The target was YeaC, an uncharacterized Escherichia coli protein, with this sequence: MNLDDIINSMMPEVYQRLSTAVELGKWPDGVALTEEQKENCLQLVMLWQARHNIEAQHMTIDTNGQMVMKSKQQLKEDFGISAKPIAMFK

The starting binder was a 75-residue minibinder: SSEFEKAIEKLRNESREEINKLLDKYVRKLVEAMATIGDKKKKSKVLLRILRRLNRKVDRVIDKYERLAEKEAAQ

The predicted pose of the binder on its target:
Amino acid sequence: MNLDDIINSMMPEVYQRLSTAVELGKWPDGVALTEEQKENCLQLVMLWQARHNIEAQHMTIDTNGQMVMKSKQQLKEDFGISAKPIAMFK
Amino acid sequence: SSEFEKAIEKLRNESREEINKLLDKYVRKLVEAMATIGDKKKKSKVLLRILRRLNRKVDRVIDKYERLAEKEAAQ
Repeated sequence: MNLDDIINSMMPEVYQRLSTAVELGKWPDGVALTEEQKENCLQLVMLWQARHNIEAQHMTIDTNGQMVMKSKQQLKEDFGISAKPIAMFK
Repeated sequence: SSEFEKAIEKLRNESREEINKLLDKYVRKLVEAMATIGDKKKKSKVLLRILRRLNRKVDRVIDKYERLAEKEAAQ
């Protein structure tokens, strides 16, 4: 299995949803995870954490004195919604 | 203007809701494929296809938002 390609194609929001499903034991519509589904979710979660270990374990202060949550900030930038209607906000 | 800001916020909320629906759907598809497919090469190909399709659909929602926001700014 080419795990590098899989993890590189996963958005952080996919990882977050897998983590939440494992923690709650159920999907957003309330359907319970089977034990096999839970094991599979955990496998992906642990693989993601291993590849992104530096990002998951460090909350750092940037040059602006703010605590940085890189994956969430990257997703906001990917949406282009909160970071980039900048031409209007100048 | 206040009308522009309200229109942009409405577009953002619609885009976020659409993206959340895509994420909910495709994360479940991903886990179901992992449970169903035993062959490691086939599993890897299917998982990657699911993720790439999700990424393209999310990109399309963002592109649509950008076009609508630009149209709103031109008014």

Two binder helices lay across the site. The first ran past target Arg17 and the Trp27 loop to the helix carrying Asn40, while the second met the target's N-terminal stretch, from Met1 to Met11. Nothing was measured at the bench; every structure and change in binding was a model's prediction. Each design was made from the best one so far, the parent.

## Design 1

We began with p.Leu23Ile and p.Arg28Tyr. Binder Leu23 had rested against target Glu13 and Arg17, while Arg28 had touched target Trp27 and Val31 and formed a salt bridge with Asp29. When this variant was assessed, its predicted binding was weaker than the parent's. Ile23 kept its neighbours and added target Phe79, but Tyr28 found no steady partner. Losing the charge pair with the loop was a plausible cause, and the parent stayed.

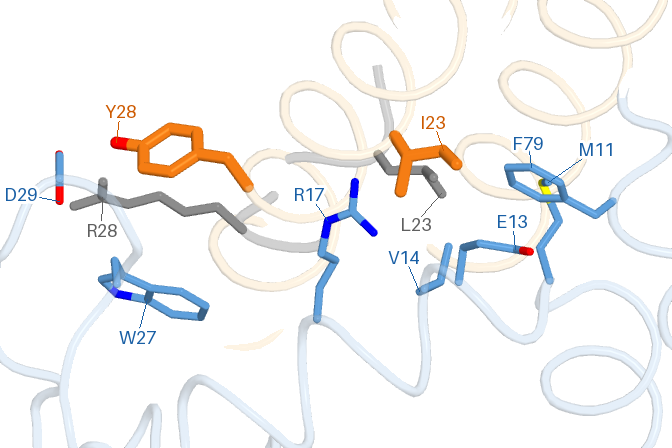
The swaps p.Leu23Ile and p.Arg28Tyr near target Arg17, Trp27 and Asp29, with old side chains gray, new ones orange and target residues blue. These views use one predicted model apiece and draw its polar contacts as dashes; the text goes by what most predictions agree on, which may be fewer bonds.

## Design 2

Next came p.Val27Lys and p.Ala35Arg. Binder Val27 had nestled among target Val14, Arg17 and Leu18, and Ala35 against target Glu36. With these swaps, the predicted interaction was severely undermined. The binder could no longer be placed reliably. A lysine among hydrophobic side chains, beside a positive arginine, may have been a poor fit.

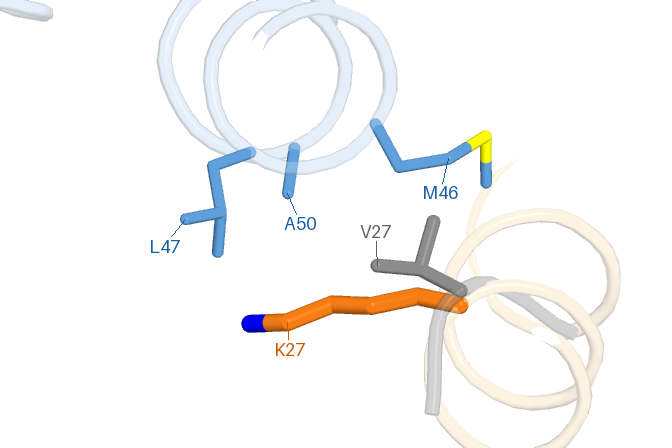
The swap p.Val27Lys with target Met46, Leu47 and Ala50, the old binder overlaid on the new pose.

## Design 3

On the second helix, p.Leu48Thr and p.Asn55Ser replaced a leucine touching target Asp5 and an asparagine hydrogen-bonded to the backbone of target Ser9. The variant showed far poorer predicted binding. Thr48 still met target Asp5, but Ser55 only grazed target Ser9 and Met11. Serine was probably too short to keep the hydrogen bond.

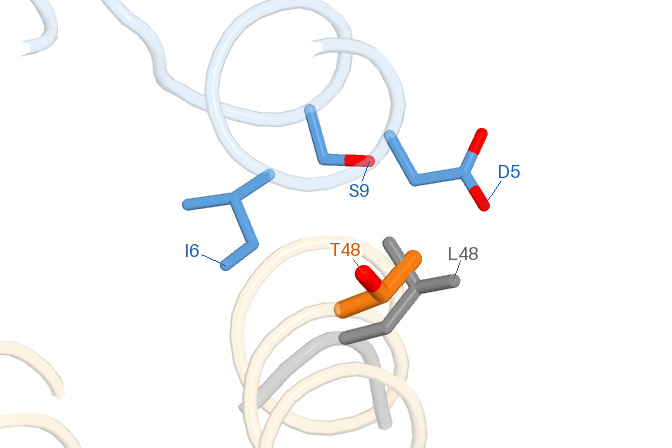
The swap p.Leu48Thr beside target Asp5, Ile6 and Ser9.

## Design 4

This design combined p.Val31Met, p.Ala35Tyr, p.Lys43Phe and p.Leu48Phe. Binder Val31 had touched target Trp27, Gln37 and Cys41; Ala35 and Leu48 had met target Glu36 and Asp5, respectively; Lys43 had no steady partner. Binding here was computed to be far weaker than the parent's. No dependable arrangement emerged. The bulkier side chains may have crowded the interface.

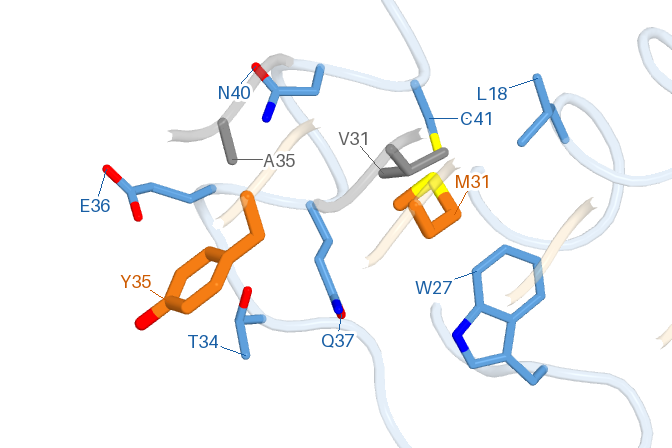
The swaps p.Val31Met and p.Ala35Tyr near target Trp27, Glu36 and Cys41.

## Design 5

Here the swaps were p.Val27Asp, p.Lys40Leu, p.Leu48Lys and p.Asn55Leu. In that order, the old residues had occupied the target's Val14 and Leu18 patch, brushed its Met1, touched its Asp5 and bonded to its Ser9. Together, the swaps badly undermined the modelled interaction, leaving the binder's placement uncertain. Both charges at position 27 had now accompanied large losses, suggesting a cost for burying charge there, though neither was tested alone.

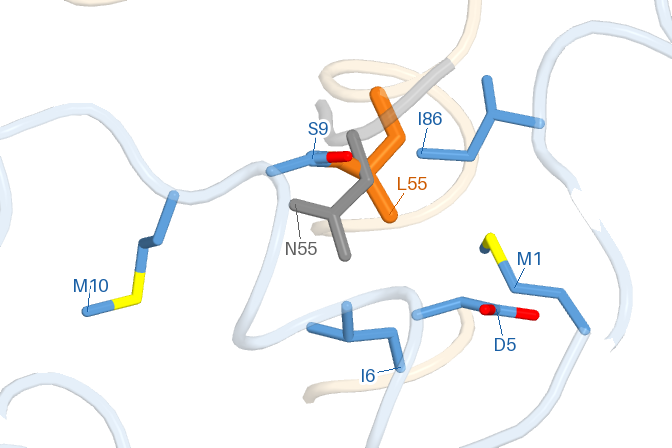
The swap p.Asn55Leu with target Ile6, Ser9 and Met10, the old binder overlaid on the new pose.

## Design 6

The pair p.Leu51Thr and p.Asn55Ser changed a leucine lying against target Ile6, Ser9 and Met10, and the asparagine bonded to target Ser9. This variant showed much poorer predicted binding, and its contacts could not be read with confidence. Two shorter, polar side chains probably gave up both hydrophobic packing and the backbone bond.

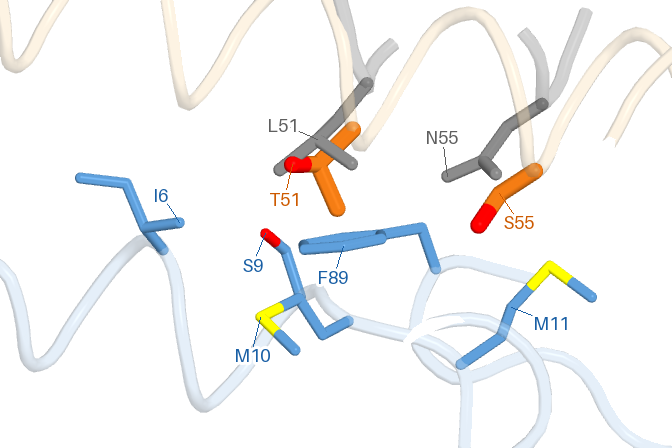
The swaps p.Leu51Thr and p.Asn55Ser near target Ile6, Ser9 and Met10.

## Design 7

On the first helix came p.Arg12Ile, p.Arg16Met and p.Asp24Thr. Binder Arg12 had bonded to the backbone of target Ile81, Arg16 had no lasting contact, and Asp24 had paired with target Arg17 and touched Pro28. Assessed against the parent, binding was predicted to be far weaker. No trustworthy structure was available to explain this, although threonine could not have preserved the salt bridge.

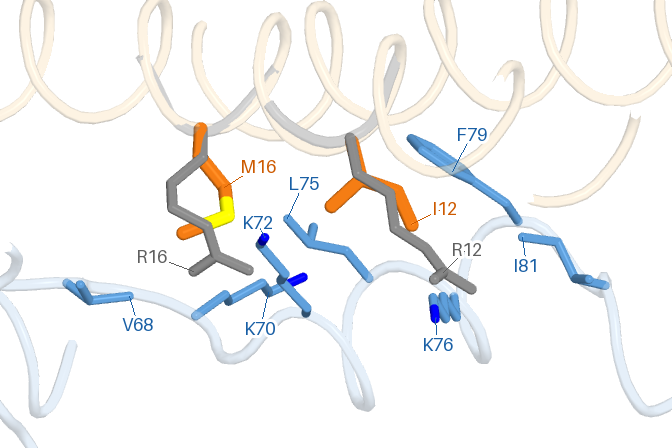
The swaps p.Arg12Ile and p.Arg16Met with target Leu75, Phe79 and Ile81, the old binder overlaid on the new pose.

## Design 8

This design carried p.Ser15Met, p.Arg28Leu, p.Ile62Tyr and p.Tyr65Leu. Binder Ser15 and Tyr65 had skimmed target Ile81, Arg28 had held the target's Trp27 loop, and Ile62 had met target Phe79. Owing to these swaps, the predicted interaction was greatly weakened.

Yet Tyr62 bonded to the target backbone at Gly80 and Ile81, Met15 reached target Pro85, and Leu65 reached target Phe89. Leu28 kept target Trp27 but lost Asp29 and Val31. The new contacts apparently could not offset that loss and reduced packing nearby. The starting binder remained the parent.

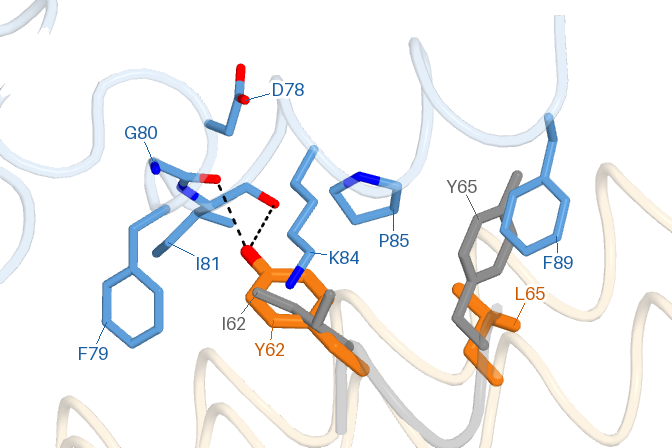
The swaps p.Ile62Tyr and p.Tyr65Leu near target Phe79, Gly80, Ile81 and Phe89.

## Design 9

Then came p.Arg12Gln, p.Asn20Ala and p.Leu23Trp. Binder Arg12 and Asn20 had hydrogen-bonded to target Ile81 and Arg17, respectively, and Leu23 had leaned on target Glu13 and Arg17. The variant showed far poorer computed binding and settled into no convincing position. Alanine's missing amide or tryptophan's bulk might have disturbed the fit around target Arg17.

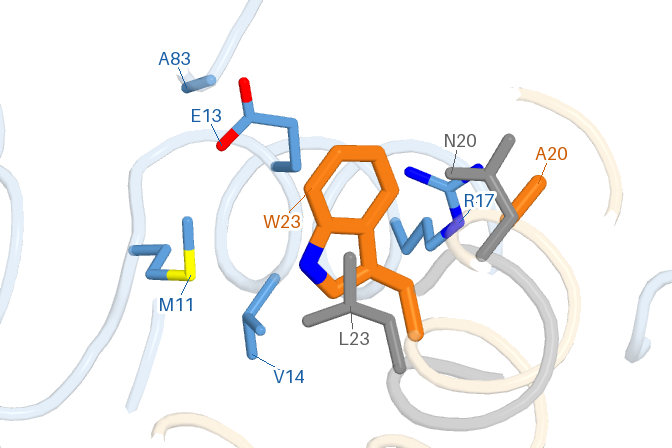
The swaps p.Leu23Trp and p.Asn20Ala near target Glu13, Val14 and Arg17.

## Design 10

The swaps were p.Met34Thr and p.Leu48Glu. Binder Met34 had lain against target Asn40, Gln43 and Leu44, and Leu48 against target Asp5. When this variant was assessed, predicted binding was stronger than the parent's, and both swaps were carried forward.

The binder shifted, and Glu48 now touched target Met1 and Ile6. Thr34, Lys43 and the backbone of binder Val31 all hydrogen-bonded to target Asn40. The smaller, hydroxyl-bearing threonine may have allowed this network to form, outweighing some lost packing, but neither swap was isolated.

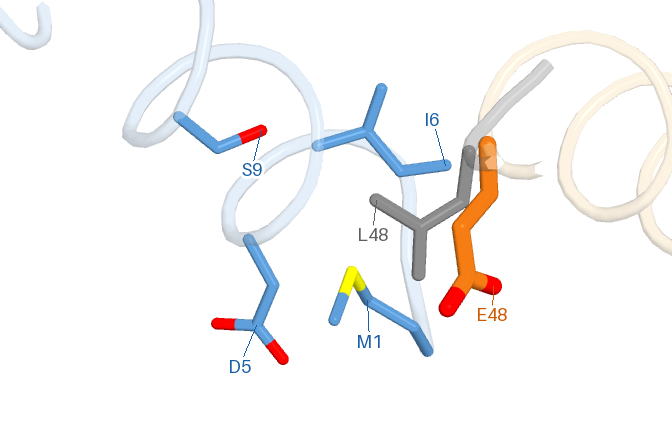
The swap p.Leu48Glu beside target Met1, Asp5 and Ile6.

## Design 11

The new parent received p.Leu23Tyr, p.Val27Ala and p.Leu54Ala. Binder Leu23 had touched target Glu13 and Arg17, Val27 the target's Val14 and Leu18 patch, and Leu54 target Met11. With these swaps, the predicted interaction was slightly reinforced, and all three were kept.

The binder moved again. Tyr23 spanned target Met11, Glu13 and Arg17, Ala27 retained target Arg17 and Leu18, and Ala54 hardly reached target Met11. The two alanines perhaps made room for the aromatic ring.

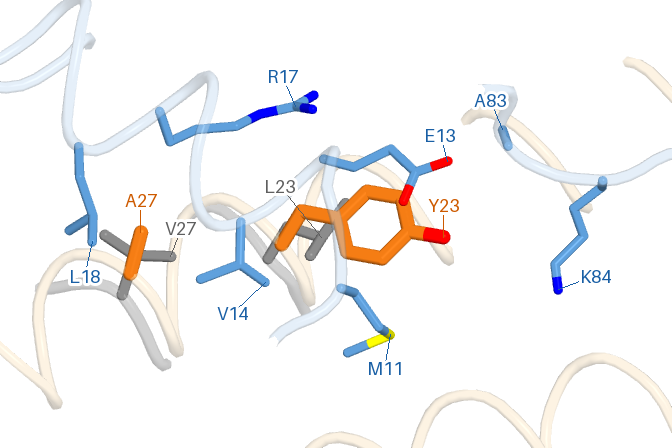
The swaps p.Leu23Tyr and p.Val27Ala near target Met11, Arg17 and Leu18.

## Design 12

Next were p.Arg12Gln, p.Lys43Leu and p.Glu48Leu. By now binder Arg12 lay against target Met88 and Phe89, Lys43 bonded to target Asn40 and Gln43, and Glu48 touched target Ile6. The variant showed far poorer predicted binding and was dropped.

Gln12 added a bond to the backbone of target Met88, and Leu48 returned to target Asp5, but Leu43 had no steady partner. Leucine's side chain cannot donate hydrogen bonds, so disruption around target Asn40 was a likely contributor.

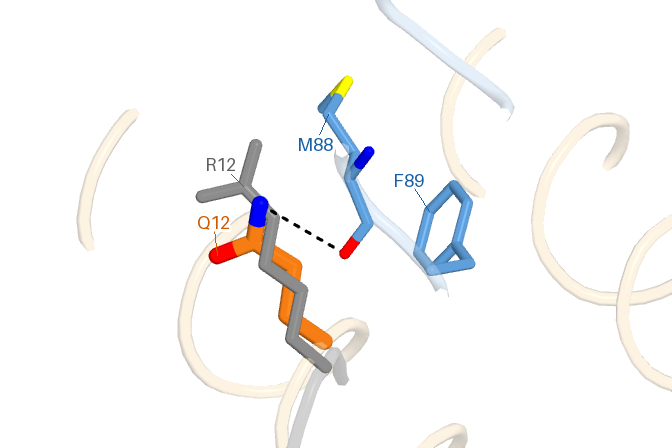
The swap p.Arg12Gln beside target Met88 and Phe89.

## Design 13

This design joined p.Arg12Tyr, p.Glu14Gln, p.Ile19Lys and p.Lys45Arg. Of the old residues, only Arg12 had steady contacts, with target Met88 and Phe89. Binding here was computed to be stronger than the parent's, so this became the parent.

Tyr12 rested on target Met88, while Gln14 and Arg45 remained without lasting partners. Lys19 hydrogen-bonded to the backbone of target Phe89 and Lys90. Its long, amine-tipped side chain may have secured the target's tail, though the gain belonged to the four swaps together.

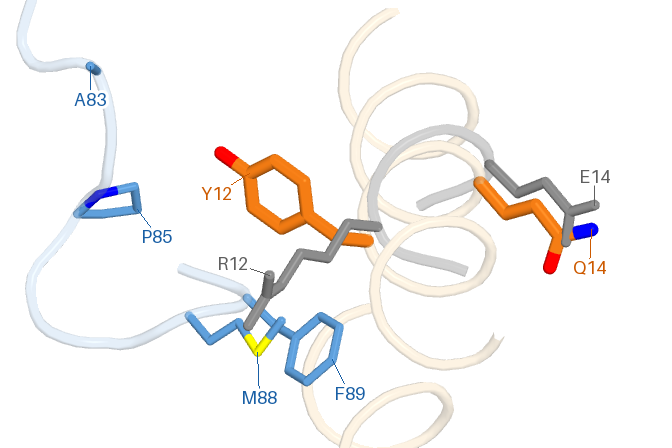
The swaps p.Arg12Tyr and p.Glu14Gln with target Met88 and Phe89.

## Design 14

Here we had p.Ser15Asn, p.Val31Leu, p.Glu48Leu and p.Asn55Leu. Binder Ser15 had touched target Phe89; Val31 had met target Trp27, Gln37, Asn40 and Cys41; Glu48 had met target Met1 and Ile6; and Asn55 had bonded to target Ser9. These swaps sharply undermined the predicted interaction.

Asn15 gained a bond to the backbone of target Phe89, but Leu31 lost target Gln37 and Asn40, and Leu55 touched target Ser9 without bonding. Binder Asn20 also released target Arg17. Extra hydrophobic surface seemingly could not replace those polar contacts.

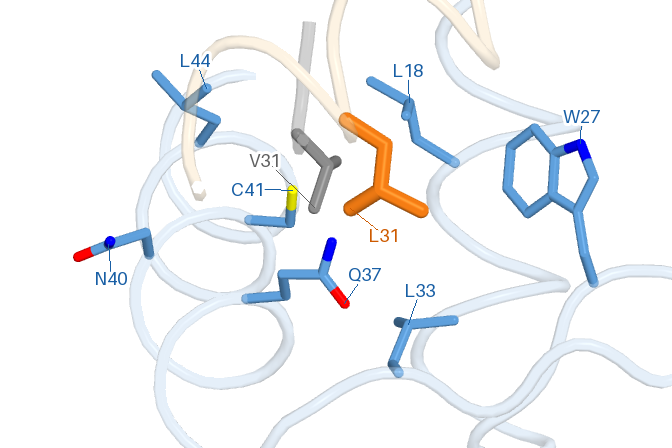
The swap p.Val31Leu among target Trp27, Leu33, Asn40 and Cys41.

## What the target asked for

The best binder was design 13, which also carried the swaps from designs 10 and 11 and was predicted to bind far better than the start: SSEFEKAIEKLYNQSREEKNKLYDKYARKLVEATATIGDKKKKSRVLERILRRANRKVDRVIDKYERLAEKEAAQ

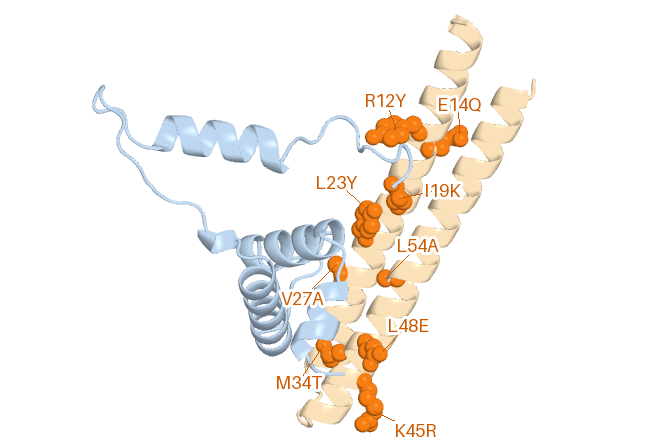
The whole final complex, with the target pale blue, the binder pale orange and side chains that differ from the start as orange spheres.

Because swaps always came in groups, the preferences at single positions remained inferences. Around target Arg17, the predictions favored a hydrogen-bonding Asn20, an aromatic Tyr23, an acidic Asp24 and a small nonpolar residue at binder position 27. At the target's Trp27 loop they favored a positive Arg28 facing target Asp29, with a compact valine at binder position 31.

They also favored polar partners: Thr34 and Lys43 for target Asn40, Asn55 for the backbone of target Ser9, and Lys19 for the backbone of the target's tail. Binder Glu48 and the hydrophobic Leu51 covered target Ile6, while nonpolar and aromatic binder residues, including Ile8, Tyr12, Ile62 and Tyr65, gathered around target Met88 and Phe89.

The predictions disfavored designs that put charge at binder position 27, added bulk at 31, or gave up the polar contacts at 20, 24, 28, 43 or 55, even when new contacts appeared elsewhere.